User: The target is the RNase III domain of Ribonuclease 3 from Syntrophobacter fumaroxidans: LEALQNLLGYRFGDEGLLHRALVHRSYLHENPHLDEKDNETLEFLGDAVLGLAISHFLLEQFPDYNEGELSRLRSAIVNERELTRIAVELNLGEYLLLGKGEEMTGGRRKASLLADSLEALLASIYLDGG

The starting antibody Fv, with heavy (HC) and light (LC) chains each numbered sequentially, is: VH: QVQLQESGPGLVKPSETLSLTCTVSGFTSFLYVLHWVRQAPGKGLEWLGVIIAMGVTEYNTPFTSRLTISVDTSKNQFSLKLSSVTAADTAVYYCARQVKTHFAHWGQGTLVTVSS VL: EIVLTQSPDFQSVTPKEKVTITCRASQSVSKSLHWYQQKPDQSPKLLIKHASQSASGIPSRFSGSGSGTDFTLTINSLEAEDAATYYCQQLNKDPSTFGQGTKLEIK

Structure prediction before any mutation:
């Protein structure tokens, strides 16, 4: 996890948040004795955090765009393909905790898991630093 | 503090691909708005396109079939590729960073000559 | 596409005089209109942002005004170093566009 923090340029005060962002539900399904939470509710928060950050950024950059134009840009920026691309650049797939079934079906490279994990990671950064 | 530096070959043959890199220092956010602008000798400024946060691109209409703008965040480098060049593509090429609504930071520019 | 038309295209001016350059937009750009100075063999330099706000380090003799479609760059008490080409730019709507430029020369 040290290498991932270096790639992010961010140091967690609570590394438990970083760990949780990387825990896929399949991992806990195959390890039911673990008293941990998966990253799904972090992904939920991360979607809102990303939407807010992108919306604020776009409003500053394009203050005279109408709502339709801003929504189009936000949709082009905030989507699975683009989130997956960034997740790949961060090597995020290598840090995911996956169940063996998910691992065998190539889960570390699945666009949906990579995008969701990136959102979960953004949420964990938000909760750790504000 | 933010500095931009264009680099690439100064001479490109007709019909080939012009390829330039803009290296950015003092700025490492994935929330960026970076533009490419060119200026033919003795002419005004012509906007080529923009790459916006997470790699979203928009290109000026005449260039949509020939232009690719991309980013390599690990190297903090932005790239421009213009295919099928002609003598009309001879220009000084600039990268410029948008802050809010204006181009606050410009590279020094690099001259690309398209000639056999 | 928003067309920006500058006036004049060229002006030969005497030091210490007041120079006025105009920029007219084909449709409203609100205050998202910026002015750049470009000296020979140099990249453009931001002078005025958001129609009227001076950029950092710009001499007080440069000022801007306007909103909507009609904008003005004013140089009070012109200096020899102000010989350059001046461009207005809008980034209100994609694509960004520039005026054709105004070249100032010193007599």

None of these binders has been made or tested; all structures and outcomes are computed. What does HC A53W do to binding?

Advisor: It weakens predicted binding. HC A53 rests against target I77, and with tryptophan there is no reliable model of the complex. The large ring probably does not fit.

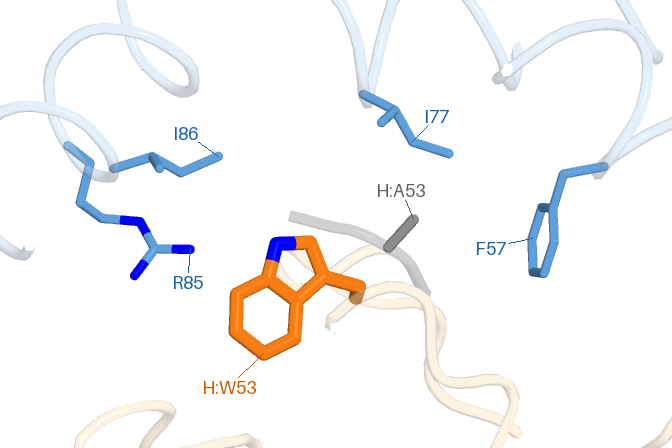
HC A53W near target F57, I77, R85 and I86, with the old side chain gray, the new one orange and target residues blue. These views use one predicted model apiece and draw its polar contacts as dashes; some don't hold up in repeat predictions, and the text doesn't count them.

User: Is this binder improved by HC K100N?

Advisor: It appears not; the prediction hardly moves. Both residues hydrogen-bond to target Q61 through their backbone, which may be why the swap matters little. Lysine stays.

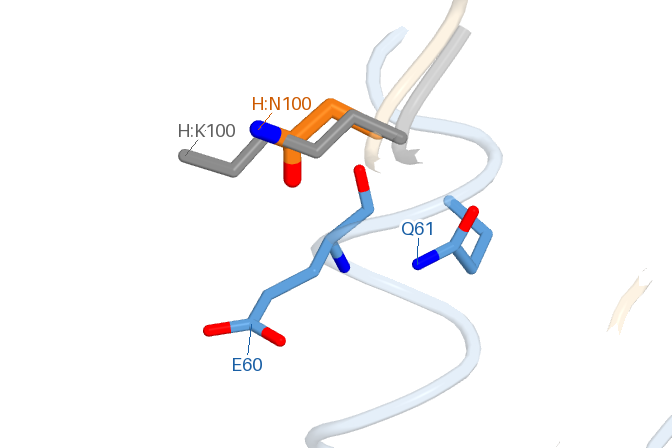
HC K100N beside target E60 and Q61.

User: What is the net effect of giving the running best LC L91F?

Advisor: No net effect is predicted. Leucine has no consistent contact, whereas phenylalanine lies against target F62. The added aromatic contact brings no evident benefit and is not kept.

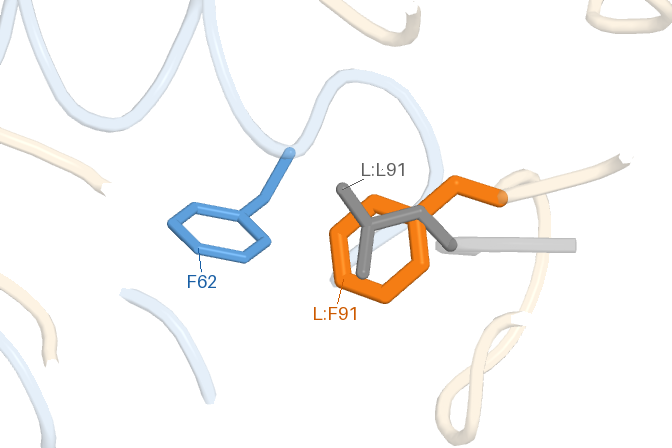
LC L91F beside target F62.

User: How would you categorise HC V56M: affinity-enhancing, affinity-reducing or affinity-neutral?

Advisor: Affinity-neutral, as computed. Valine sits against target A76 and I77. The mutant's placement is uncertain, so contacts cannot explain the tie. Valine stays.

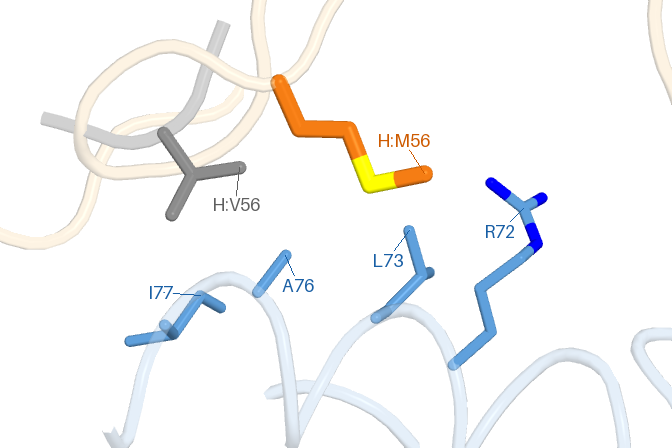
HC V56M near target R72, L73, A76 and I77.

User: Is the HC V33Y mutant a stronger binder?

Advisor: No, it is predicted to be weaker. Valine nestles against F57 and Q61 on a target helix, and the mutant has no dependable bound structure. Tyrosine may be too bulky here.

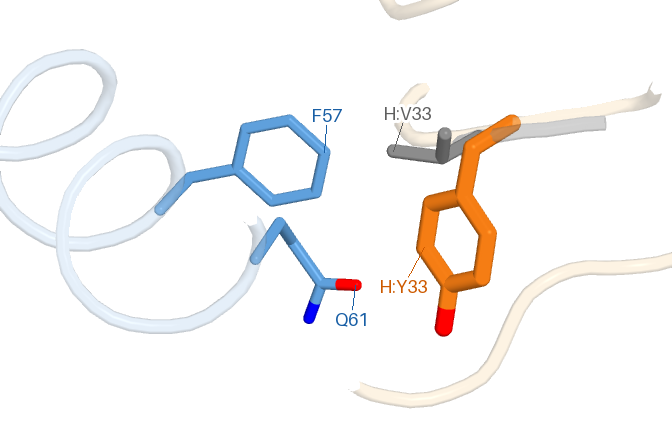
HC V33Y beside target F57 and Q61.

User: What do HC M54G and LC N92H together do to binding?

Advisor: They greatly strengthen predicted binding, and this mutant becomes the running best. HC M54 lies against target I77 and I86, with a backbone hydrogen bond to R85; glycine only grazes target A76, I77 and E82. LC H92, like the asparagine, touches and hydrogen-bonds to target D64.

Elsewhere, HC L31 gains contact with target I54 and I77, while HC V56 leaves target A76 and I77. Removing methionine may let CDR-H1 settle onto this hydrophobic surface, but neither substitution can be credited alone.

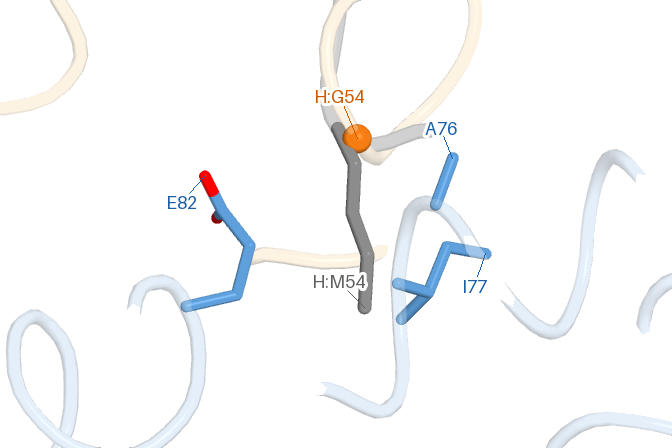
HC M54G near target A76, I77 and E82, with the old binder laid onto the new pose.

User: Is this binder improved by HC V33Q?

Advisor: It appears not; predicted binding worsens sharply. Valine now touches target F57, Q61 and F62, while the glutamine mutant cannot be placed reliably. Together with the tyrosine result, this suggests a preference for a compact, nonpolar side chain.

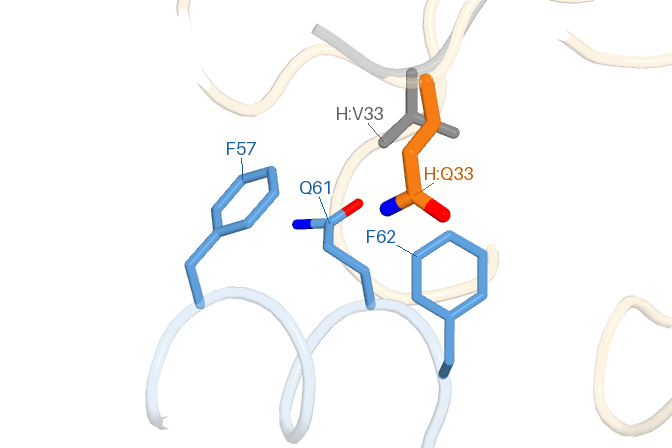
HC V33Q near target F57, Q61 and F62, laid onto the earlier design's pose.

User: What is the net effect of HC F30G?

Advisor: A large net loss in predicted binding. The ring lies against target I54 and I86, and without it the binding arrangement is uncertain. Glycine offers no comparable hydrophobic surface and may also loosen CDR-H1.

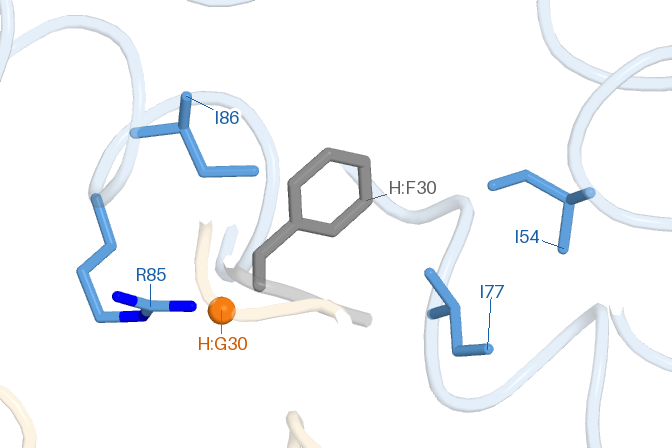
HC F30G near target I54, I77, R85 and I86, laid onto the earlier design's pose.

User: How would you categorise HC L31I combined with HC E58L?

Advisor: Affinity-reducing, by prediction. HC I31 keeps leucine's contacts with target I54 and F57 but loses I77, perhaps because it branches closer to the backbone. HC E58, salt-bridged to target R72 in the starting design, now only brushes R72 and Y65; HC L58 brushes just Y65. LC H92 also loses its packing against target D64. Either substitution could be responsible.

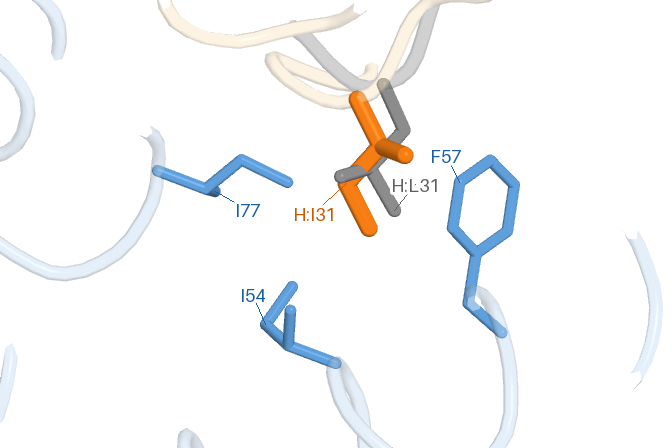
HC L31I beside target I54, F57 and I77.

User: Is the HC L31S mutant a stronger binder?

Advisor: No, it is expected to be far weaker. Leucine spans target I54, F57 and I77, whereas the mutant yields no trustworthy pose. Serine is probably too small and polar for that patch.

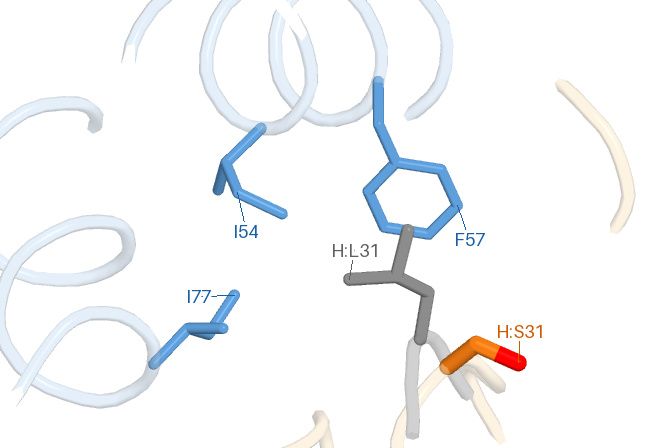
HC L31S near target I54, F57 and I77, laid onto the earlier design's pose.

User: What do HC L31F and HC E58F together do to binding?

Advisor: They weaken it greatly in the predictions. HC L31 covers that same patch and HC E58 skims target Y65 and R72, but neither new ring can be located with confidence. Crowding is plausible, though the pair does not reveal at which position.

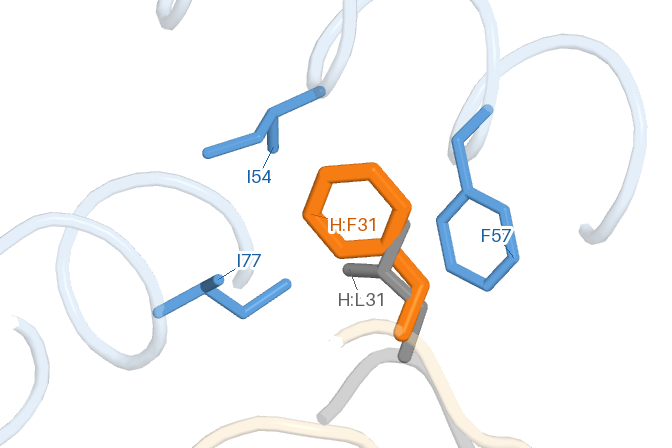
HC L31F beside target I54, F57 and I77.

User: Is this binder improved by LC K93R?

Advisor: It appears not; modelled binding holds steady. Lysine only grazes target D64, while arginine hydrogen-bonds to its backbone. That bond may merely replace one with water. Lysine stays.

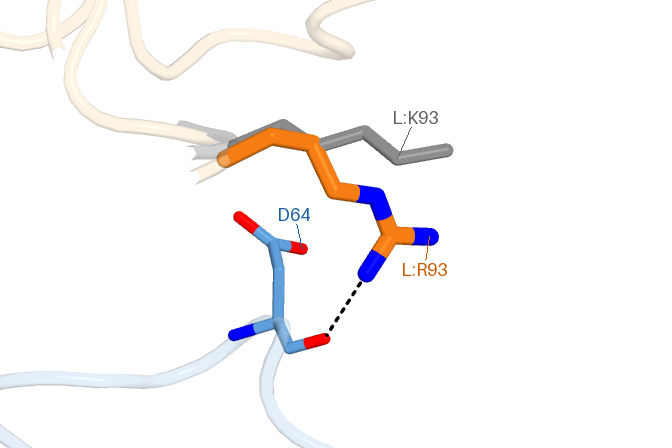
LC K93R beside target D64.

User: What is the net effect of giving the running best LC D94L?

Advisor: A net gain in predicted binding, so it is carried forward. Aspartate hydrogen-bonds to target Y65, whereas leucine lightly touches target F62 and Y65. These contacts alone do not explain the gain; removing a charge beside an aromatic loop may lower the cost of shedding water.

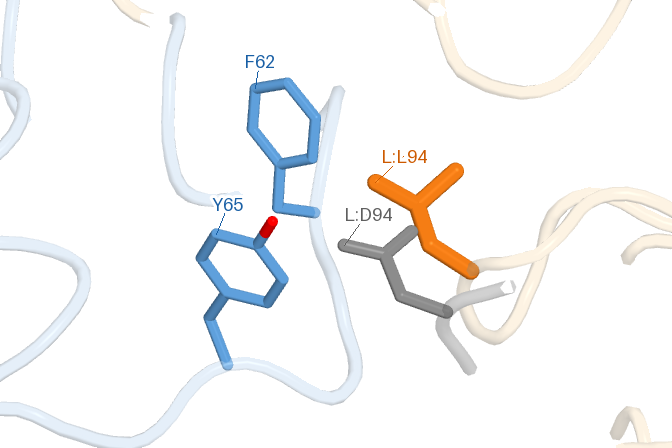
LC D94L beside target F62 and Y65.

User: How would you categorise HC Q98Y combined with HC K100T?

Advisor: Strongly affinity-reducing, as computed. HC Q98 hydrogen-bonds to both the backbone and side chain of target Q61. HC K100 leans on target E60 and bonds to Q61 through its own backbone. The mutant has no well-defined pose. Tyrosine may disrupt this network, but its effect cannot be separated from threonine's.

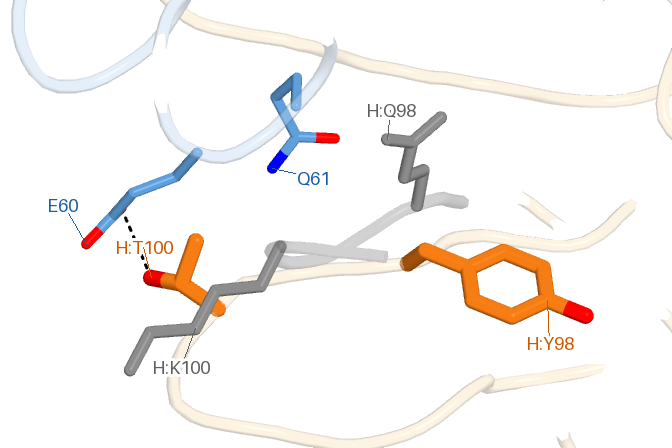
HC Q98Y and HC K100T beside target E60 and Q61.

User: Is the HC L31N mutant a stronger binder?

Advisor: No, it is predicted to be much weaker. Asparagine keeps the contact with target F57 but loses I54 and I77. Since it is close to leucine in shape, its polarity is the likely problem.

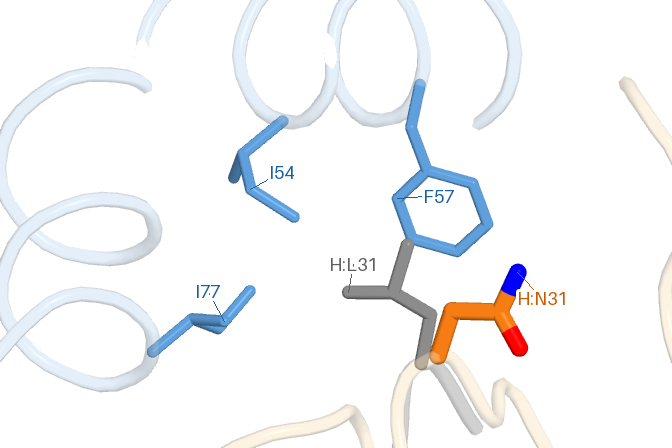
HC L31N beside target I54, F57 and I77.

User: What does HC T101G do to binding?

Advisor: It strengthens predicted binding and joins the running best. Threonine's contact with target P63 gives way to a hydrogen bond from glycine's backbone to target Q61. HC Q98 adds its own backbone bond to Q61, and LC S32 bonds to target D64, although HC V33 loses target F57. Glycine's flexibility may let CDR-H3 fit more closely around the helix end.

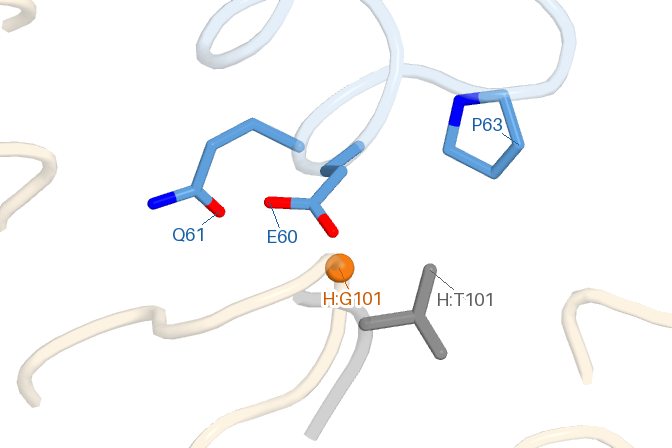
HC T101G near target E60, Q61 and P63.

User: Which design is best overall, and what does this target want from a binder?

Advisor: The best carries HC M54G, HC T101G, LC N92H and LC D94L, and is predicted to bind far better than the start: VH: QVQLQESGPGLVKPSETLSLTCTVSGFTSFLYVLHWVRQAPGKGLEWLGVIIAGGVTEYNTPFTSRLTISVDTSKNQFSLKLSSVTAADTAVYYCARQVKGHFAHWGQGTLVTVSS VL: EIVLTQSPDFQSVTPKEKVTITCRASQSVSKSLHWYQQKPDQSPKLLIKHASQSASGIPSRFSGSGSGTDFTLTINSLEAEDAATYYCQQLHKLPSTFGQGTKLEIK

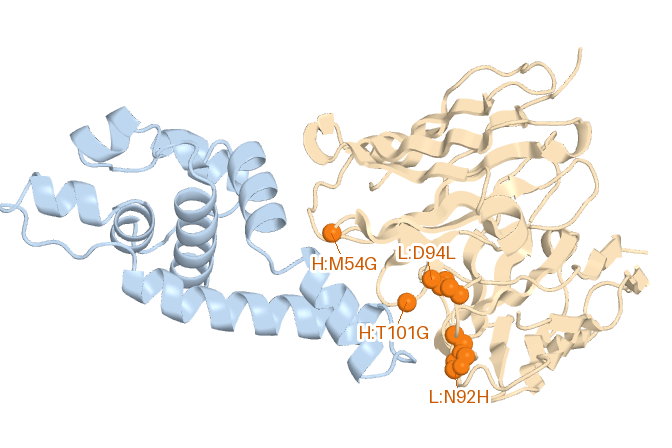
The final complex, with the target pale blue, the binder pale orange and side chains that differ from the start as orange spheres.

The predictions favor hydrophobic side chains against the target's helices: HC F30 on target I86 and E89, and leucine at HC 31 across target I54, F57 and I77. Compact residues suit HC 33, with valine against target Q61 and F62, and HC 53, with alanine against target I77.

They also favor hydrogen bonds to target Q61 from HC Q98 and the backbone of HC 100 and 101, with lysine or asparagine at 100 and glycine at 101. LC S32 and H92 supply polar partners for target D64. HC G54 and LC H92 are supported as a pair, and leucine is preferred over aspartate at LC 94.

The predictions argue against polar residues at HC 31 or 33, large rings at HC 33 or 53, stripping HC 30 to glycine, and the paired substitutions tried at HC 31 and 58 or HC 98 and 100. An extra contact alone, as at LC 91 or 93, need not improve predicted binding.